The antibody covered a largely helical patch, edged by strand and loop residues, on the putative Se/S carrier protein-like domain-containing protein from Bacillota. All structures and binding effects described here were computed rather than measured.

Target sequence: MLHYLLMCRSLTYAQRASRALERIGITAIITKAPKSATGQGCSYCVKVSEKNLTRSIATLNTAGLGPTRIFLVLDDGSVQEVS

Starting antibody Fv: VH: QVQLQQSGPGLVKPSGTLSLTCAVSGASLASDYFSSWVRQSPGRGLEWIGGIFSDGETYYSPSLKSRVTMSVDQPKNQFSLHLTSVTAADTAVYYCARWNYIGSYWGQGTLVTVSS VL: DIQLTQSPSSLSVSVGDRVTITCRASQAINKFLAWYQQKPGKAPKLLLYAASNLQSGVPSRFSGSGSGTDFTLTISSLQPEDFATYYCQHGLGTYFFGGGTKVEIK

Predicted starting complex, target first:
Amino acid sequence: MLHYLLMCRSLTYAQRASRALERIGITAIITKAPKSATGQGCSYCVKVSEKNLTRSIATLNTAGLGPTRIFLVLDDGSVQEVS
Amino acid sequence: QVQLQQSGPGLVKPSGTLSLTCAVSGASLASDYFSSWVRQSPGRGLEWIGGIFSDGETYYSPSLKSRVTMSVDQPKNQFSLHLTSVTAADTAVYYCARWNYIGSYWGQGTLVTVSS
Amino acid sequence: DIQLTQSPSSLSVSVGDRVTITCRASQAINKFLAWYQQKPGKAPKLLLYAASNLQSGVPSRFSGSGSGTDFTLTISSLQPEDFATYYCQHGLGTYFFGGGTKVEIK
């Protein structure tokens, strides 16, 4: 199942982002950033399903919690930056 | 193949209501796309009017929000635009569009003329 | 609101020229900027998303760069079919378009 990881500045930002998305019914799981992105200082992402990406980014940007980087996780587990 | 087909009248009287519908084929309205309307008047560029998600949540351009409403008809897989109290300044080609983070689909465009 | 200012508003160029179009956002928008091409009588066509990612089927002579407030679209060697108007858009944010840049072949 395809899903996206929305990279956050910090764990605190990830927690605020997850709460904001869950208030509108979007499942938003906090997880660690991919190894390929660990050089950014923030190691946390919010995971959302493929169908929820557009709504998630719009909601977070409106709340000032927009992601810094966006990654697609493919069915084989490979990770591709799409930001 | 995803296609957006527009319908609605191309002539509207001043102070009337502009009404357009966009029928979506090849994808569900519930897919990861934001369903929007954009217009382009002579001598002006593209202007985003607003958009709607499949659950009915709307986002409108601040300059038009007092006169615009949008709706979805999930059974018909359609979304619609209504713009009230129109004037000659609302004469434009109107496009429906659906976009997500990485892609967009556009209708064919409908010239709507506001004239007595 | 976020405003997008494109420059130049128009340019006249020859086939084979390198073309550079800029878009400036009034506030930082990360990489959430799209570029569109529009030919007369047609709907806009998405060229690039997230500032630099080429849409499927778009020729590699198109490229984009930028982050924050300053963004650039480049056509490395203009072809006759690239005569069009180009728009930037704050995609997945405010959805506003820039004013457009008309590229005319001299």

Residues are numbered sequentially along each chain, not by an antibody convention. At the start, heavy-chain CDR-H1 met target Thr54, CDR-H2 gathered around target Arg55, and CDR-H3 shared a hydrophobic surface around target Ile57 with the light chain. This design was the first lead.

Round 1 made heavy-chain F53G in CDR-H2, removing a ring that rested against target Arg55. The variant behaved as a weaker predicted binder than the current lead. It could not be placed reliably on the target, but glycine probably gave up packing and loosened the loop.

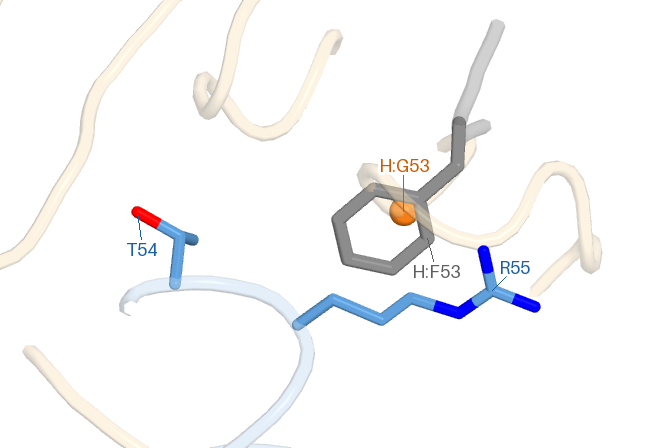
Heavy-chain F53G is overlaid on the earlier pose near target Thr54 and Arg55, with the old side chain gray, the new residue orange and the target blue. Throughout, dashed lines are the polar contacts of just the one model drawn; some don't hold up in repeat predictions, and the text doesn't count them.

Round 2 tried heavy-chain N100F in CDR-H3, where asparagine only grazed target Thr54. Compared with the current lead, the variant lost predicted affinity. Its binding position was uncertain; there may have been too little room for a ring.

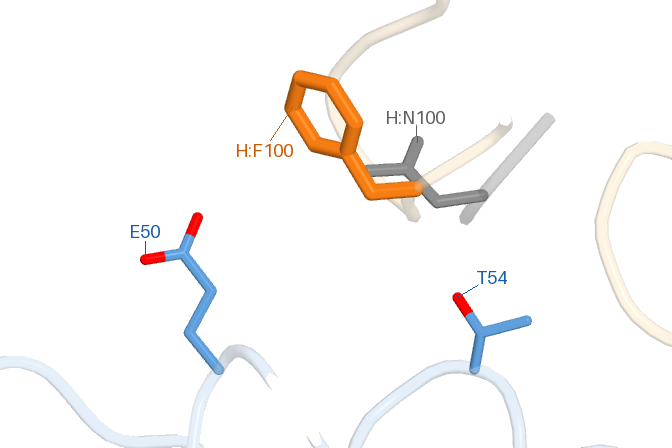
Heavy-chain N100F is shown with target Glu50 and Thr54.

Round 3 introduced light-chain A50N at a CDR-L2 position with no consistent target contact. Checked computationally, it looked like a downgrade. No dependable complex emerged, and the contacts did not explain the loss.

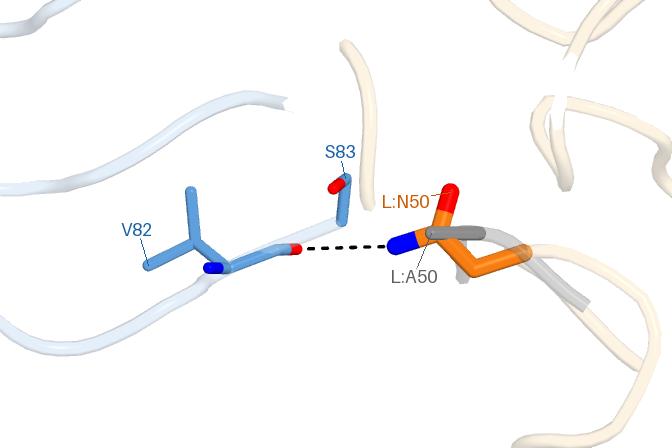
Light-chain A50N is shown with target Val82 and Ser83.

Round 4 made heavy-chain Y59D, replacing a CDR-H2 tyrosine that also lacked a stable target contact. Predicted binding went down against the current lead. The binding geometry was unresolved, though the ring might have supported neighboring antibody residues.

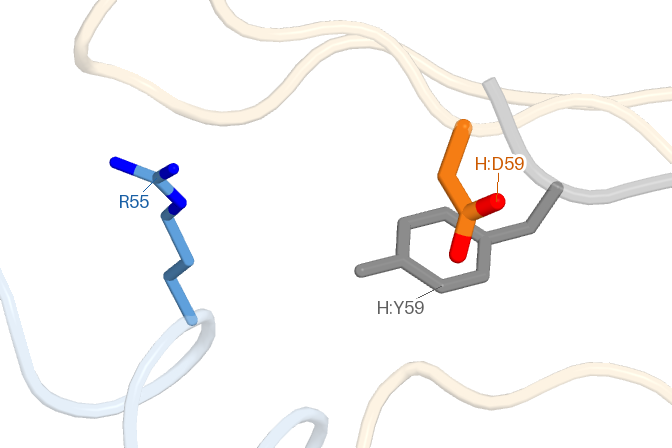
Heavy-chain Y59D is shown with target Arg55.

Round 5 tested light-chain Y49K, at a framework tyrosine that brushed target Val82. The substitution reduced predicted affinity. With no trustworthy placement, one could only infer that a charge suited this nonpolar neighbor poorly.

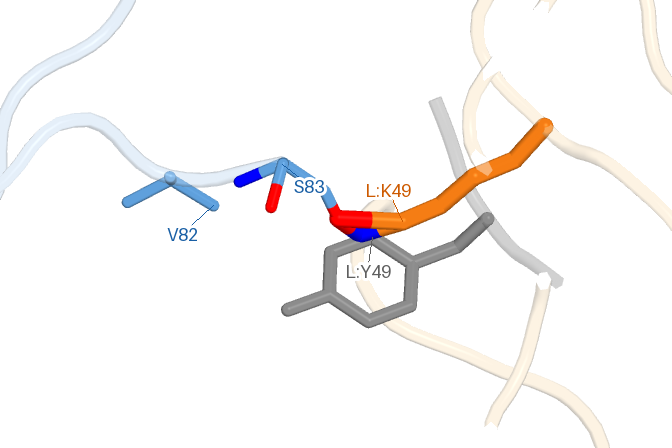
Light-chain Y49K is shown with target Val82 and Ser83.

Round 6 made light-chain L92I in CDR-L3. The leucine lay against target Thr54 and Ile57, and its backbone hydrogen-bonded to target Asn61. The variant was modelled as a poorer binder, with no settled position on the target. Isoleucine has the same size but branches closer to the backbone, which may have spoiled the fit.

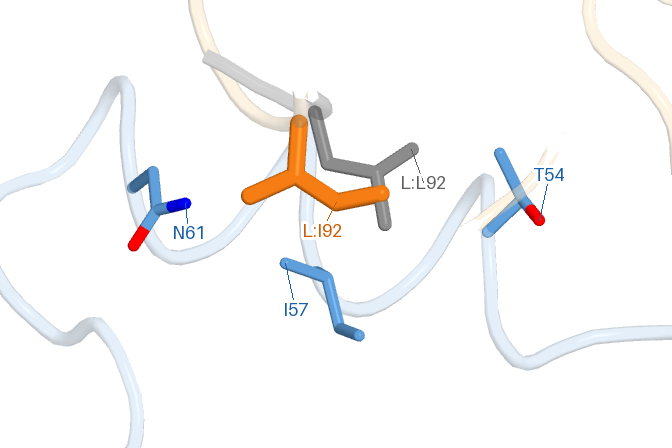
Light-chain L92I is shown with target Thr54, Ile57 and Asn61.

Round 7 returned to the ring beside target Arg55 with heavy-chain F53K. Relative to the current lead, still the starting design, predicted affinity fell. The new contacts could not be assigned. Lysine might repel the arginine, but since glycine also did worse, loss of the ring was the simpler explanation.

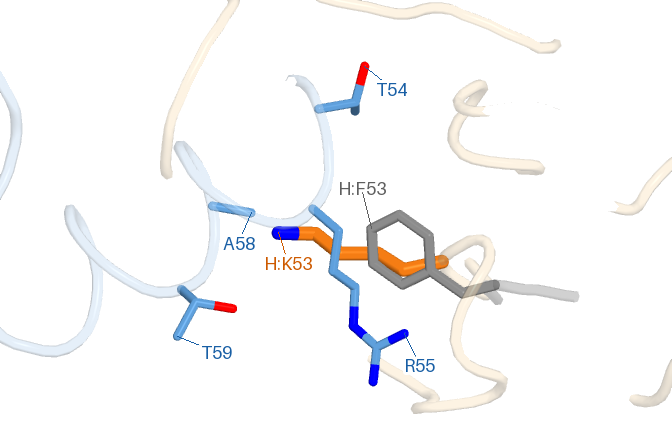
Heavy-chain F53K is overlaid on the earlier pose near target Thr54, Arg55, Ala58 and Thr59.

Round 8 tried heavy-chain D55T, replacing a CDR-H2 aspartate that formed a salt bridge with target Arg55. In the calculations it looked like an upgrade, and it became the current lead. Threonine packed against that arginine, heavy-chain Phe53 gained contact with target Ala58, and light-chain Leu92 lost contact with target Thr54. Charged groups pay a price for shedding water, so packing may have been worth more than this salt bridge.

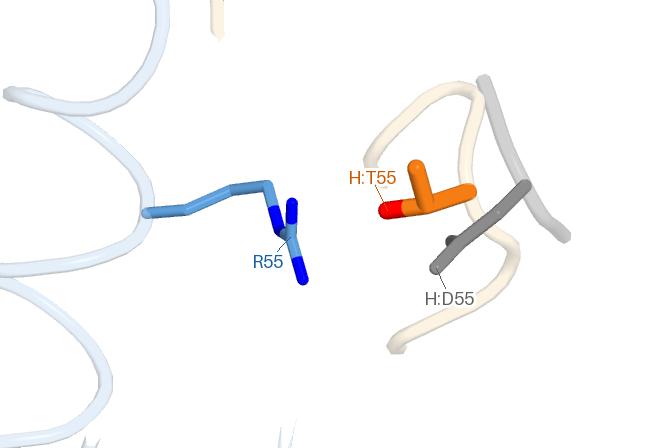
Heavy-chain D55T is shown with target Arg55.

Round 9 made heavy-chain Y101F in CDR-H3. The tyrosine touched target Leu53, Ile57, Ile70 and Val82 and hydrogen-bonded to the backbone of that valine. Predicted binding was about level with the current lead, which was retained. Phenylalanine lay against target Val82 and Ser83 without the hydrogen bond, suggesting that the hydroxyl was dispensable.

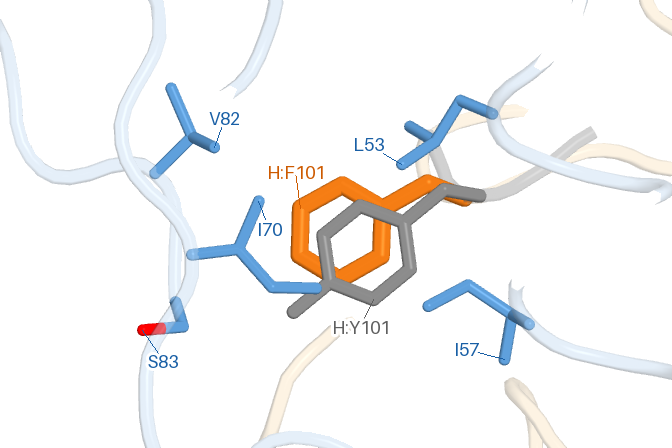
Heavy-chain Y101F is shown with target Leu53, Ile57, Ile70, Val82 and Ser83.

Round 10 introduced heavy-chain D32R in CDR-H1. The aspartate nestled against target Lys51, Leu53 and Thr54, hydrogen-bonding to the threonine through both side-chain and backbone atoms. The substitution sharply reduced predicted affinity and left no reliable model of the complex. A long, positive side chain probably could not reproduce a network built around a short, acidic one.

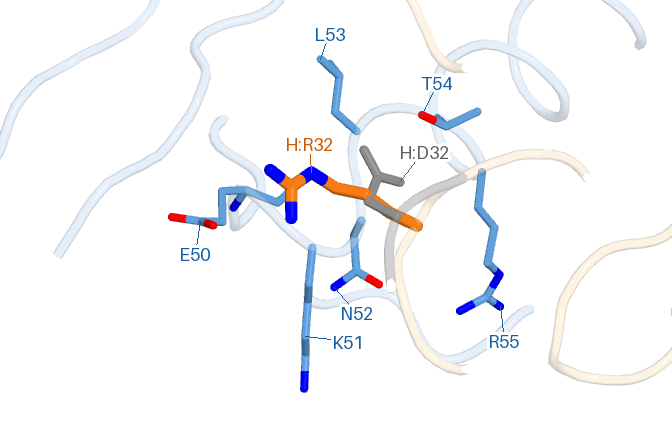
Heavy-chain D32R is overlaid on the earlier pose beside target Glu50 through Arg55.

Round 11 tested heavy-chain E57Y in CDR-H2, where glutamate lay along target Arg55 and formed a salt bridge with it. The variant behaved as a much weaker predicted binder. Its placement was uncertain, but the bulky, rigid ring may have fitted poorly where a flexible chain had been.

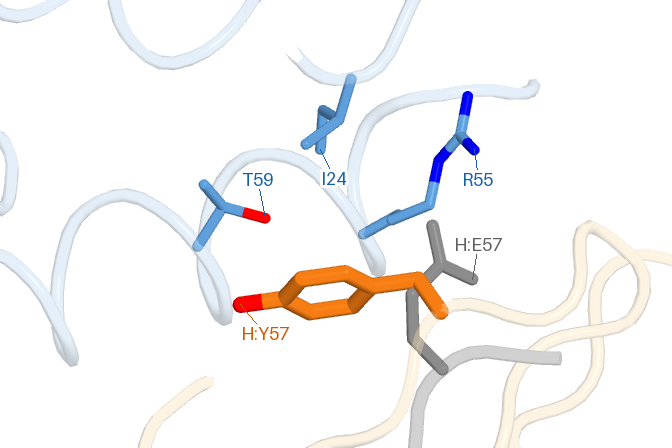
Heavy-chain E57Y is shown with target Ile24, Arg55 and Thr59.

Round 12 made light-chain K31S in CDR-L1, where lysine had only a glancing contact with target Ser83. Compared with the current lead, predicted affinity was essentially unchanged, and the substitution was not kept. Serine made the same marginal contact, so this position probably contributed little.

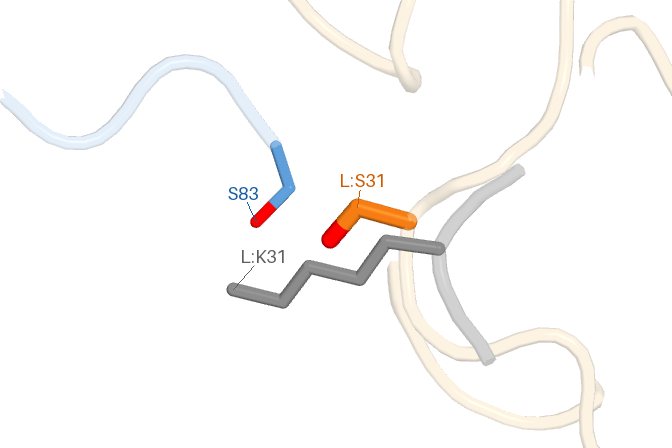
Light-chain K31S is shown with target Ser83.

Round 13 revisited the glutamate paired with target Arg55, through heavy-chain E57Q. Evaluated computationally, it looked like an improvement, and it joined D55T in the current lead. Glutamine preserved the packing and hydrogen-bonded to target Arg55 and Thr59, while heavy-chain Asn100 settled against target Thr54. Both glutamine and tyrosine removed the charge, so their different outcomes probably reflected shape and hydrogen-bond geometry.

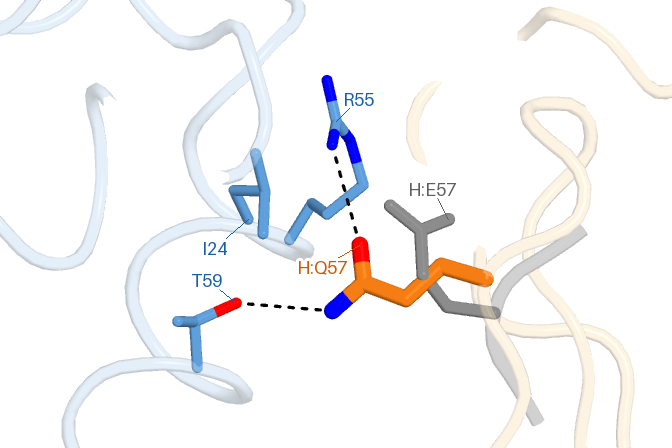
Heavy-chain E57Q is shown with target Ile24, Arg55 and Thr59.

Round 14 tried heavy-chain I102F, at a CDR-H3 isoleucine with no persistent target contact. Predicted binding rose greatly against the current lead, and the substitution was carried forward. Phenylalanine reached target Tyr4, Leu53 and Val82, although heavy-chain Tyr59 lost a hydrogen bond to target Thr59. The larger ring likely buried hydrophobic surface that isoleucine had left uncovered.

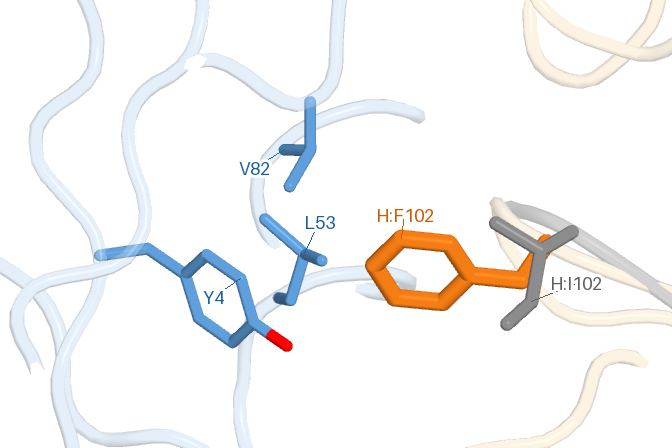
Heavy-chain I102F is shown with target Tyr4, Leu53 and Val82.

Round 15 made heavy-chain Y101T. The tyrosine still touched target Leu53, Ile57, Ile70 and Val82 and bonded to the valine's backbone, while its own backbone now bonded to target Thr54. The substitution lowered predicted affinity and was dropped. Threonine added a hydrogen bond to target Thr54 but no longer reached target Ile70 or Val82, apparently a poor exchange.

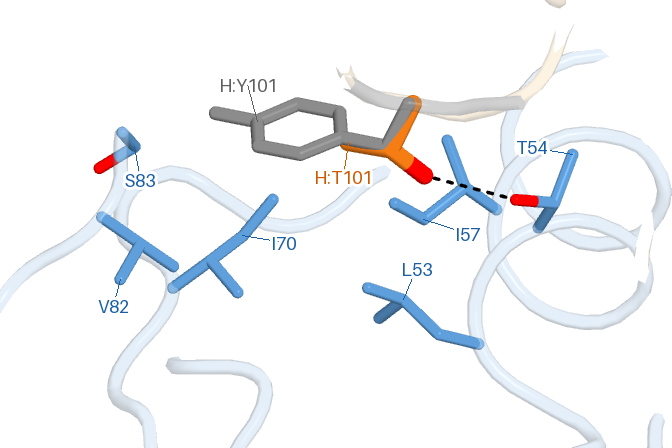
Heavy-chain Y101T is shown with target Leu53, Thr54, Ile57, Ile70 and Val82.

Round 16 replaced the same tyrosine, with the same contacts, through heavy-chain Y101K. The variant was predicted to be a far poorer binder than the current lead. Lysine touched target Leu53, Ile57 and Ile70 but lost target Val82 and the tyrosine's hydrogen bonds. Heavy-chain Phe102 also lost contact with target Leu53, though heavy-chain Tyr59 regained its bond to target Thr59. Placing a charge among nonpolar residues probably compounded the loss of the ring.

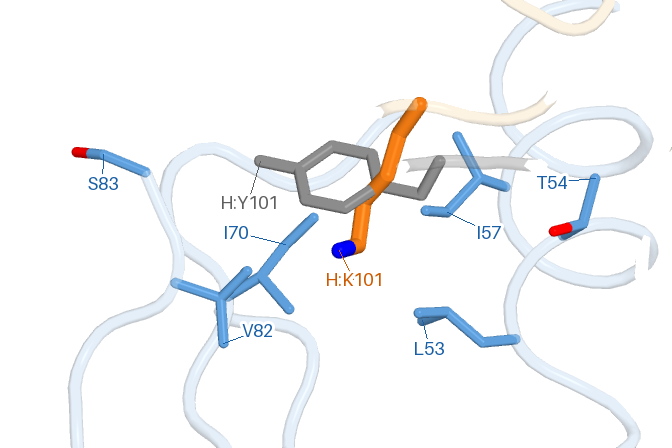
Heavy-chain Y101K is shown with target Leu53, Thr54, Ile57, Ile70 and Val82.

The best design overall came from round 14 and combined heavy-chain D55T, E57Q and I102F. It was predicted to bind far better than the starting antibody, and its interface was modelled with confidence.

Final antibody Fv: VH: QVQLQQSGPGLVKPSGTLSLTCAVSGASLASDYFSSWVRQSPGRGLEWIGGIFSTGQTYYSPSLKSRVTMSVDQPKNQFSLHLTSVTAADTAVYYCARWNYFGSYWGQGTLVTVSS VL: DIQLTQSPSSLSVSVGDRVTITCRASQAINKFLAWYQQKPGKAPKLLLYAASNLQSGVPSRFSGSGSGTDFTLTISSLQPEDFATYYCQHGLGTYFFGGGTKVEIK

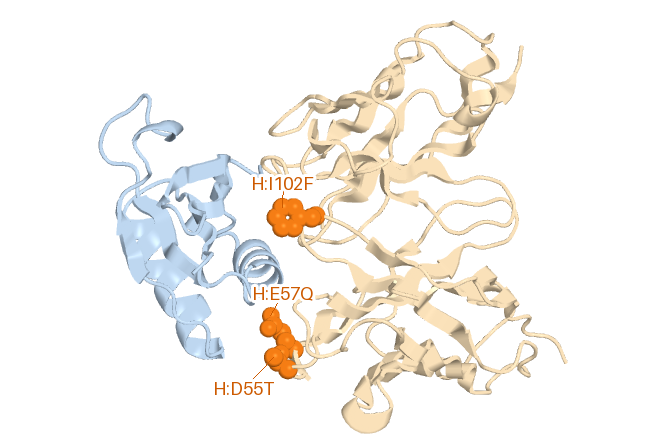
The final complex is shown with the target pale blue, the antibody pale orange and the side chains that differ from the start as orange spheres.

Taken together, the predictions favored aromatic side chains at heavy-chain positions 101 and 102, covering target Tyr4, Leu53, Ile57, Ile70 and Val82. Tyrosine or phenylalanine served at the first, and phenylalanine at the second. At target Thr54 they favored keeping the short, hydrogen-bonding heavy-chain Asp32 and the compact heavy-chain Asn100. Around target Arg55 they preferred heavy-chain Phe53 with neutral, polar Thr55 and Gln57, even though acids there offered salt bridges. On the light chain, Leu92 was preferred to isoleucine beside target Ile57, and Phe32 added packing but was never varied.

The predictions disfavored positive charges at heavy-chain positions 32, 53 and 101, bulky rings at heavy-chain 57 and 100, and removal of the rings at heavy-chain 53 and 101. They also argued for caution at heavy-chain Tyr59 and light-chain Tyr49 and Ala50, where substitutions did worse even though the original residues had little or no target contact at the time.